Client: The target is the DUF6455 domain-containing protein from Boseongicola: MSTTSKTAHHEQLLERMATRNGADLDLARQSGLIDGTEIVEALVACMGCSDAGGCKSRLDRDVPGFPDYCRNVSMIQRVEALTH

The starting minibinder is: SSEEEFIVVFGEVNEDVAIKLLKKIKEFKKRLGRRGPDDDDAFDEEDLEELFVKLIKFAIEEGLSDEDIVREFDRVAKAIVRAFAN

This is the structural model for those sequences.
Amino acid sequence: MSTTSKTAHHEQLLERMATRNGADLDLARQSGLIDGTEIVEALVACMGCSDAGGCKSRLDRDVPGFPDYCRNVSMIQRVEALTH
Amino acid sequence: SSEEEFIVVFGEVNEDVAIKLLKKIKEFKKRLGRRGPDDDDAFDEEDLEELFVKLIKFAIEEGLSDEDIVREFDRVAKAIVRAFAN
């Protein structure tokens, strides 16, 4: 039996949201464009999110863009810009 | 389990640094231990431990010194306050 922690749940949501919007966070870190602390900071911001369920629902339904409450829009867009 | 991984990861850093980080985590848990509107969805001690385990794992992979790890810890602690402070 597996249990997904709140941290792991939001890590998945962050990765999915970034990837959907053109940002490969792992590649950016490996390339030195961001460091691991920036990823943890983004994860923390995501864990403070008011509606993780709504975020997951948007991702599952392939709704483009970001929900209004997403705290990581600027970081994701910056990474997308740096890697294109 | 997060506790086992926590012990392993902290064993890879300098003992004095590990003690310093554990003290900071303990004080931070006190600040975040106030109950919000929904304790089951609140940021708990296990979440905090997992976050700092991830931070230290990244720091080791990136070759950061023990002093740099402490600095990154402070950055994340500030981010937590911003994200969860009422």

Consultant: However plausible they seem, all structures and binding effects here are computed, not measured.

Client: In the first round, binder E62 pairs with target R29 and hydrogen-bonds to the G36 backbone. On the binder's fourth helix, E72 and R75 touch target T37, R75 pairs with target D35 and E41, and V76 meets target V40. If we make E62N, E72L, R75N and V76Y, do we lose affinity?

Consultant: Yes, predicted affinity falls sharply, with no reliable pose. Removing the charges behind those salt bridges may contribute, as may the bulky tyrosine. The starting design remains the current lead.

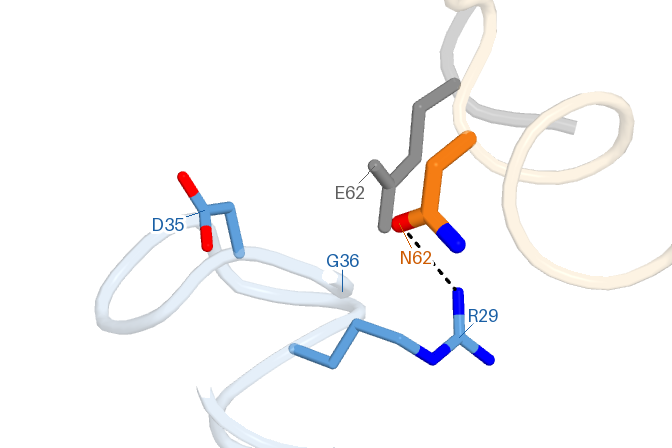
E62N near target R29, D35 and G36, with the old side chain gray, the new one orange and target residues blue. In every panel, a dashed line is a polar contact in that particular model; a bond that most other predictions lack is treated as absent in the text.

Client: On the third helix, binder L51 rests against target T7, L43, V44 and M47, K54 pairs with target E11, and E62 with target R29. Binder A83 meets target V44. Do L51Y, K54E, E62Q and A83E hurt or help binding?

Consultant: They hurt badly in the prediction, leaving the placement uncertain. K54E would put like charges together, and A83E brings an acid to a nonpolar surface, so either could contribute.

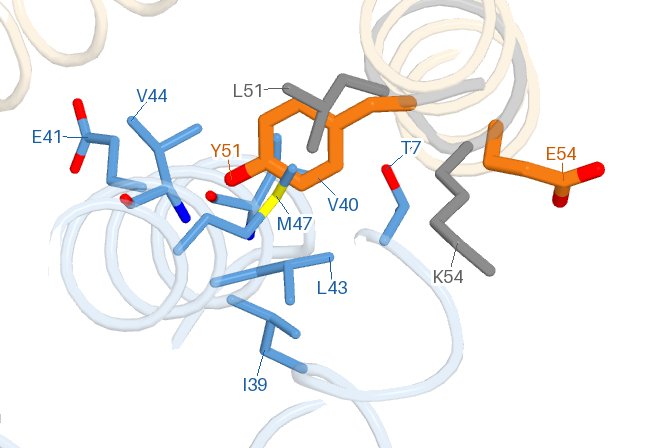
L51Y and K54E, overlaid on the earlier pose, near target T7, L43, V44 and M47.

Client: Binder K24 has no steady target contact, loop residue F43 touches target M47, and D47 hydrogen-bonds to target T7. Binder E72 touches target T37, close to D35. Would K24R, F43I, D47N and E72A make the binder better?

Consultant: Probably, yes: predicted binding improves, and all four carry into the current lead. Binder N47 adds a hydrogen bond to the target's T7 backbone, I43 still meets M47, and A72 still meets T37. Removing an acid beside target D35 plausibly eases repulsion, though no mutation is tested alone. The gain comes despite binder R75 losing its salt bridge to D35 and D41 its backbone bond to target K6.

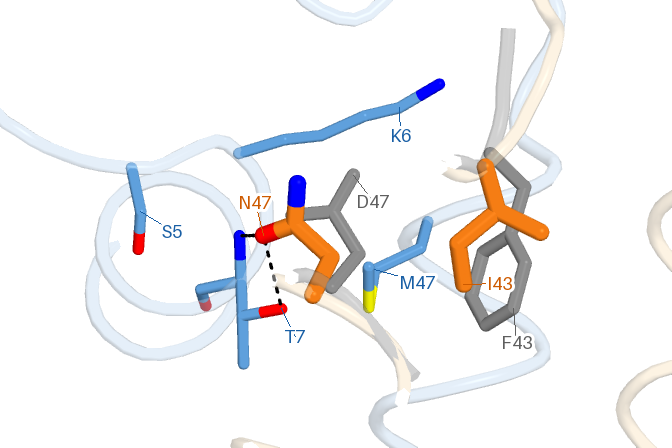
D47N and F43I near target K6, T7 and M47.

Client: Binder D41 grazes target K6, R75 pairs with target E41, A83 meets target V44, and F84 covers target M47 and G48. In the model, do D41E, R75F, A83G and F84L tighten or loosen the complex?

Consultant: They loosen the modelled complex greatly, and no pose is trustworthy. Phenylalanine cannot replace the salt bridge, and the smaller residues at 83 and 84 probably cover less of the target.

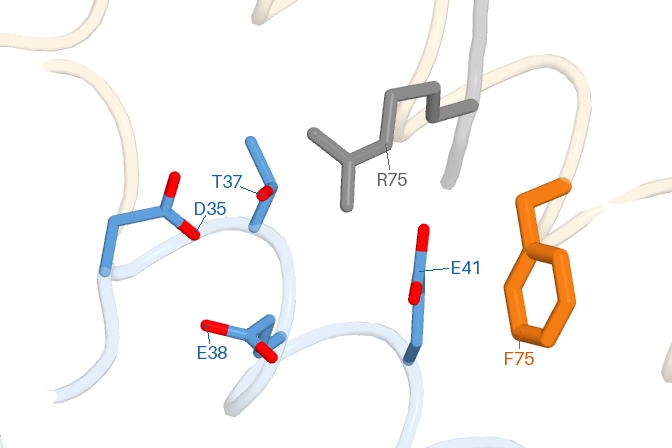
R75F near target D35, T37 and E41.

Client: Binder N47 bonds to target T7, E62 pairs with target R29, I80 meets target V44, and F84 meets target M47 and G48. With N47K, E62Q, I80T and F84N, would the complex be more or less stable?

Consultant: Much less stable, by prediction, with no convincing placement. Making 80 and 84 polar probably weakens nonpolar packing, while the other mutations may disturb polar contacts.

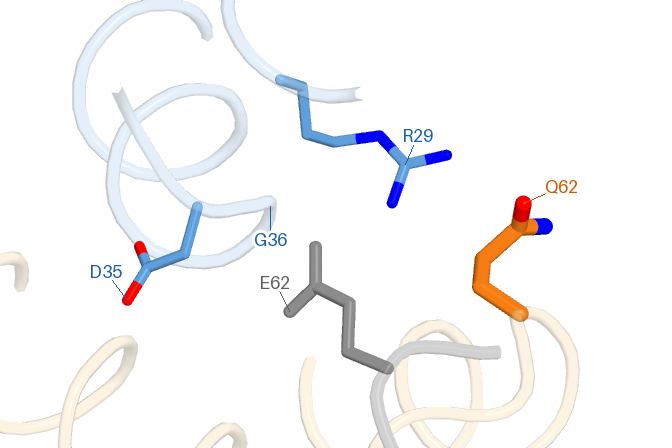
E62Q, overlaid on the earlier pose, near target R29, D35 and G36.

Client: Binder A42 skims target K6, E50 hydrogen-bonds to target S5 and T7, E62 pairs with target R29, and F84 lies on target M47 and G48. If we make A42T, E50P, E62D and F84L, do we lose affinity?

Consultant: Yes, predicted affinity falls. Binder D62 keeps the salt bridge and T42 makes only glancing contact, but P50 loses its hydrogen bonds and L84 has no steady partner. Binder N47 also loses its bond to the T7 backbone. These losses, and proline's strain on a helix, may outweigh R75 regaining target D35.

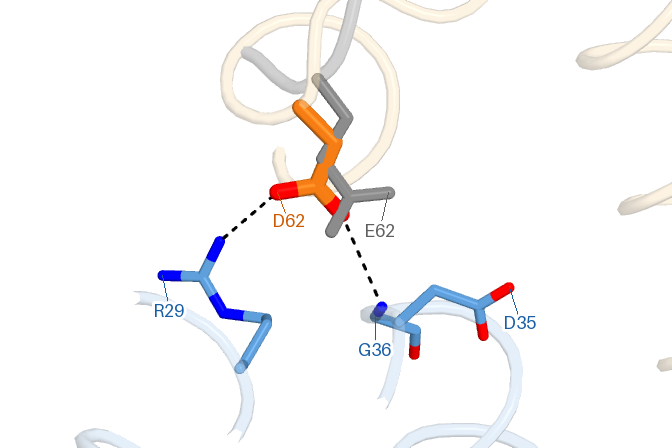
E62D near target R29, D35 and G36.

Client: Binder F10 and R31 have no steady target contacts. L51 touches target T7, L43, V44 and M47, and F58 touches target R29, G36, I39 and V40. Do F10L, R31K, L51I and F58L hurt or help?

Consultant: They help predicted binding, and all four join the current lead. Binder I51 keeps V44 and M47, L58 keeps R29 and G36, and L10 and K31 stay off the interface. Meanwhile, binder K54 gains packing against target E11 and V40. The reshaped helix surface may fit better, but both interface mutations shed contacts, so the explanation is uncertain.

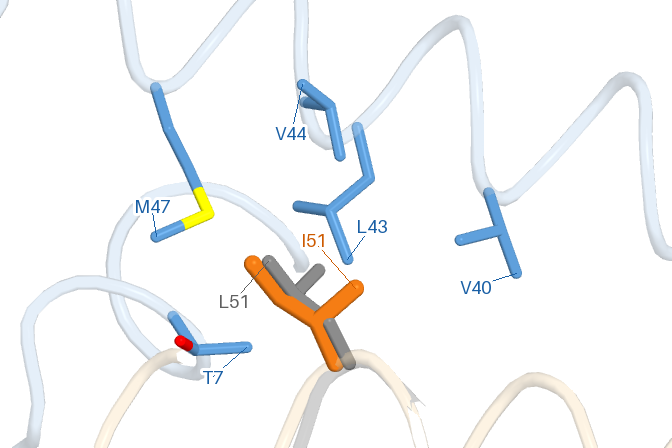
L51I near target T7, L43, V44 and M47.

Client: Binder I43 brushes target M47, E50 bonds to target S5 and T7, L58 meets target R29 and G36, and R75 pairs with target E41. Would I43Y, E50F, L58F and R75Y make the binder better?

Consultant: Probably not; it looks far worse, without a dependable pose. Position 58 held phenylalanine in earlier leads, so giving up the polar contacts at 50 and 75 seems a likelier cause.

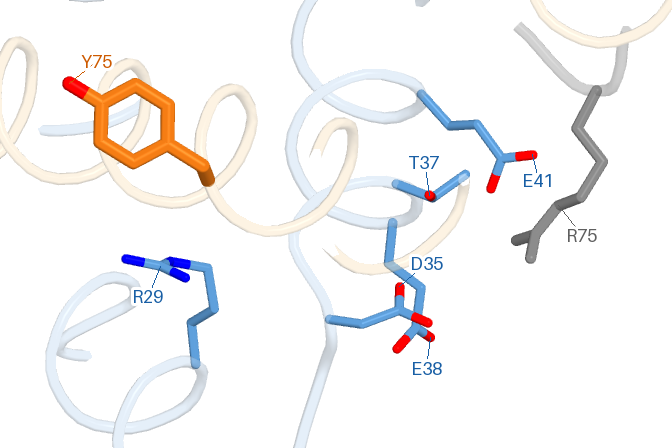
R75Y, overlaid on the earlier pose, near target D35, T37 and E41.

Client: Binder E50 bonds to target S5 and T7, R75 pairs with target E41, and V76 and I80 meet target V40 and V44, respectively. Do E50D, R75H, V76A and I80L tighten or loosen the modelled complex?

Consultant: They loosen it greatly, and the model finds no reliable arrangement. Though these look mild, aspartate shortens the reach, histidine is mostly uncharged, and alanine offers less packing, and such costs may add up.

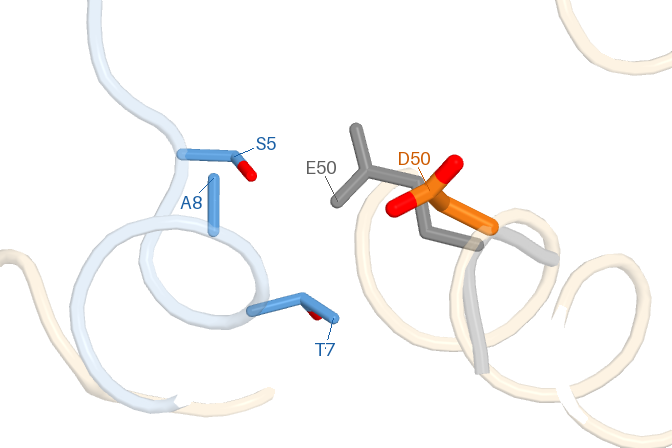
E50D, overlaid on the earlier pose, near target S5, T7 and A8.

Client: Binder A79 sits against target V44, and L58 against target R29 and G36. E50 bonds to target S5 and T7, and R75 pairs with target E41. Would E50M, L58R, R75W and A79S make the complex more or less stable?

Consultant: Far less stable in the prediction, with the pose in doubt. An arginine at 58 could repel target R29, and methionine and tryptophan are poor substitutes for the polar contacts.

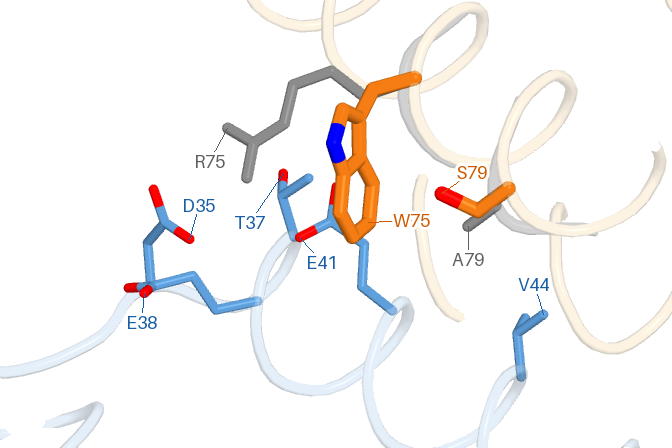
R75W and A79S, overlaid on the earlier pose, near target T37, E41 and V44.

Client: Binder L55 touches target T37 and V40, I80 and A83 touch target V44, and F84 touches target M47 and G48. If we make L55Y, I80V, A83S and F84W, do we lose affinity?

Consultant: Yes, predicted affinity drops steeply. Binder V80 keeps V44, but Y55 loses T37, S83 only grazes the target, and W84 finds no steady contact. Binder N47 also loses its T7 backbone bond, and K54 its contact with V40. Larger rings apparently fit this surface poorly.

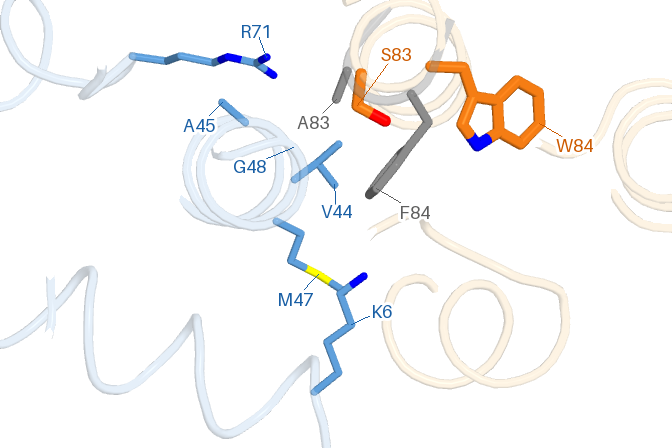
A83S and F84W near target V44, M47, G48 and R71.

Client: Binder L55 and V76 both meet target V40, E62 pairs with target R29, and A83 meets target V44. Do L55I, E62Q, V76I and A83V hurt or help?

Consultant: They hurt predicted binding. Binder Q62 hydrogen-bonds to target D35 and G36 but forfeits the salt bridge, I55 scarcely reaches V40, and K54 loses packing on E11 and V40. That probably outweighs I76 reaching target E41 and V83 keeping V44.

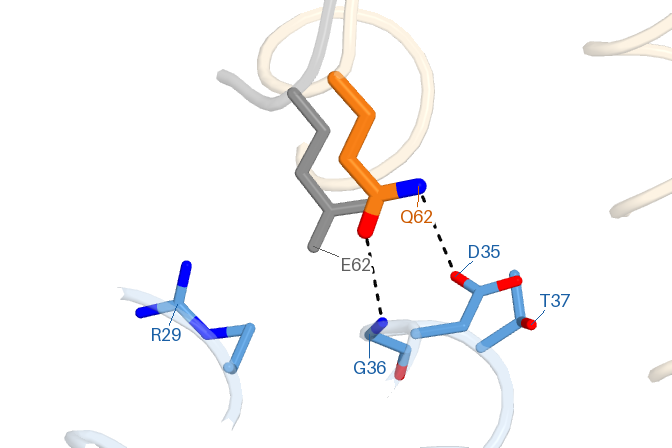
E62Q near target R29, D35 and G36.

Client: Binder L58 and E62 both contact target R29 and G36, R75 pairs with target E41, and F84 covers target M47 and G48. Would L58E, E62D, R75I and F84W make the binder better?

Consultant: Probably not; it looks much worse in the model. Binder E58 and D62 both pair with R29, but I75 only packs against T37 and E41, W84 has no steady contact, and N47 loses its T7 backbone bond. The added salt bridge apparently cannot cover those losses.

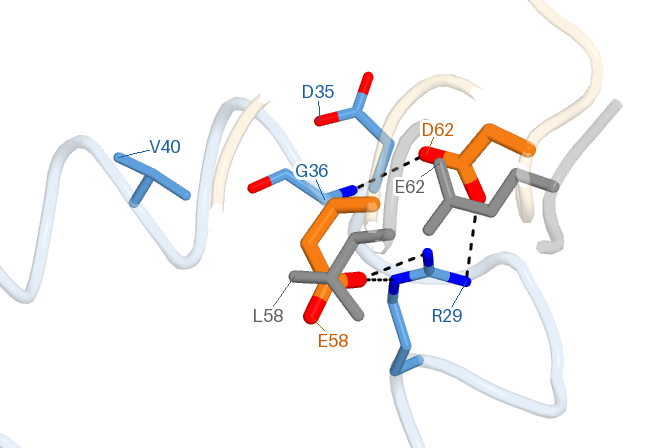
E62D and L58E near target R29 and G36.

Client: Binder I51 meets target V44 and M47, E61 and E62 pair with target R29, and F84 meets target M47 and G48. Do I51F, E61P, E62I and F84Y tighten or loosen the modelled complex?

Consultant: They loosen it severely, leaving no credible pose. Target R29 is deprived of its acidic partners, proline may distort the helix, and the larger side chains may crowd the interface.

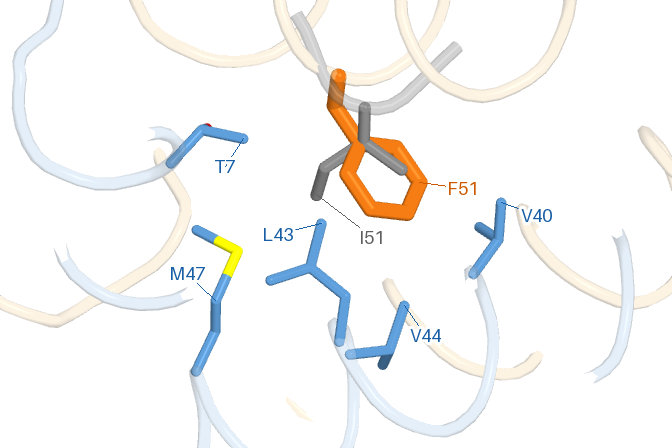
I51F near target L43, V44 and M47.

Client: Binder N47 hydrogen-bonds to target K6 and T7 and touches M47. Binder I25, V53 and F73 make no steady target contact. With I25L, N47T, V53D and F73Q, would the complex be more or less stable?

Consultant: Less stable, the model predicts. Binder T47 only skims those residues, perhaps lacking asparagine's reach. The other three still make no steady contact, but polar residues at 53 and 73 could weaken the binder's own fold.

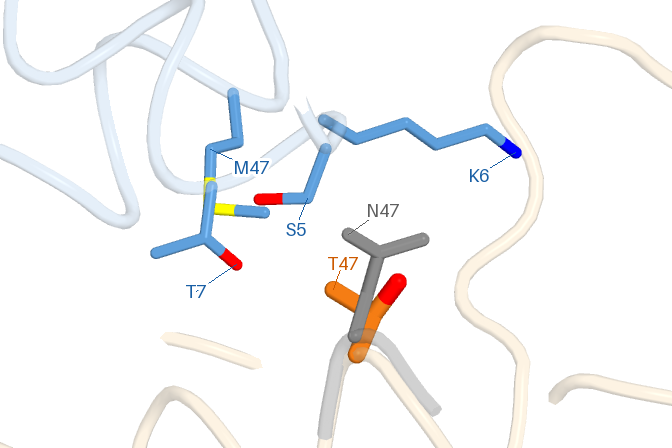
N47T near target K6, T7 and M47.

Client: Binder N47 bonds to target K6 and T7, and K54 pairs with target E11 while touching V40 and L43. Binder R75 pairs with target E41, and A83 meets target V44. If we make N47K, K54Y, R75H and A83W, do we lose affinity?

Consultant: Yes, predicted affinity falls heavily, and the placement is unreliable. The salt bridges from 54 and 75 are probably lost, and tryptophan may not fit where alanine sat.

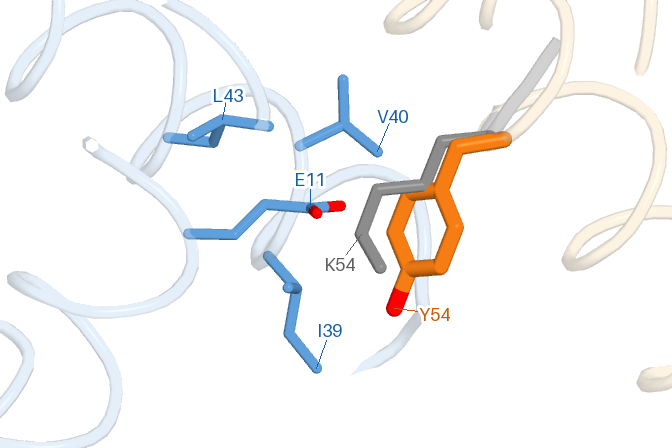
K54Y, overlaid on the earlier pose, near target E11, V40 and L43.

Client: Which design is best overall?

Consultant: The current lead, which carries F10L, K24R, R31K, F43I, D47N, L51I, F58L and E72A. It has a confidently modelled interface and is predicted to bind better than the start: SSEEEFIVVLGEVNEDVAIKLLKRIKEFKKKLGRRGPDDDDAIDEENLEEIFVKLIKLAIEEGLSDEDIVRAFDRVAKAIVRAFAN

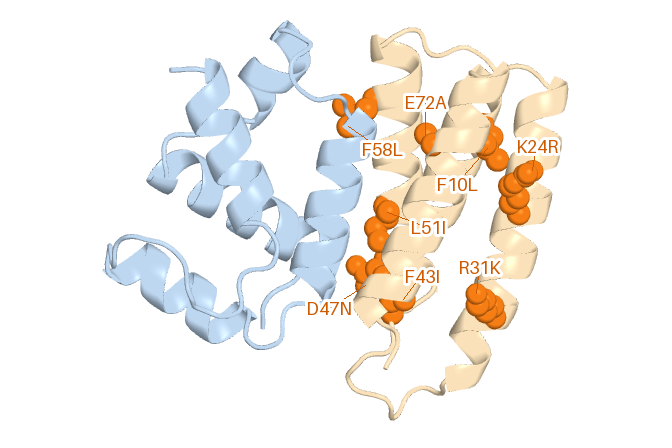
The final complex, with the target pale blue, the binder pale orange, and side chains that differ from the start as orange spheres.

Client: What does this target want from a binder?

Consultant: The predictions favor a nonpolar center with polar edges, presented by the binder's third and fourth helices. Binder I51, L55, V76, A79, I80 and A83 cover target V40, V44 and M47 with modest aliphatic side chains. Binder F84 covers M47 and G48, and L58 meets R29 and G36.

Around that center, they favor binder N47 and E50 for hydrogen bonds to the target's S5 to T7 stretch, acids at 61 and 62 for target R29, K54 for target E11, and R75 for target E41. A small neutral residue at 72 appears to suit the area by target D35.

They disfavor designs that remove those salt bridges, put bulky rings or polar groups in the center, replace F84, or add proline to the third helix. Since the mutations always come in groups, each single-position preference remains an inference.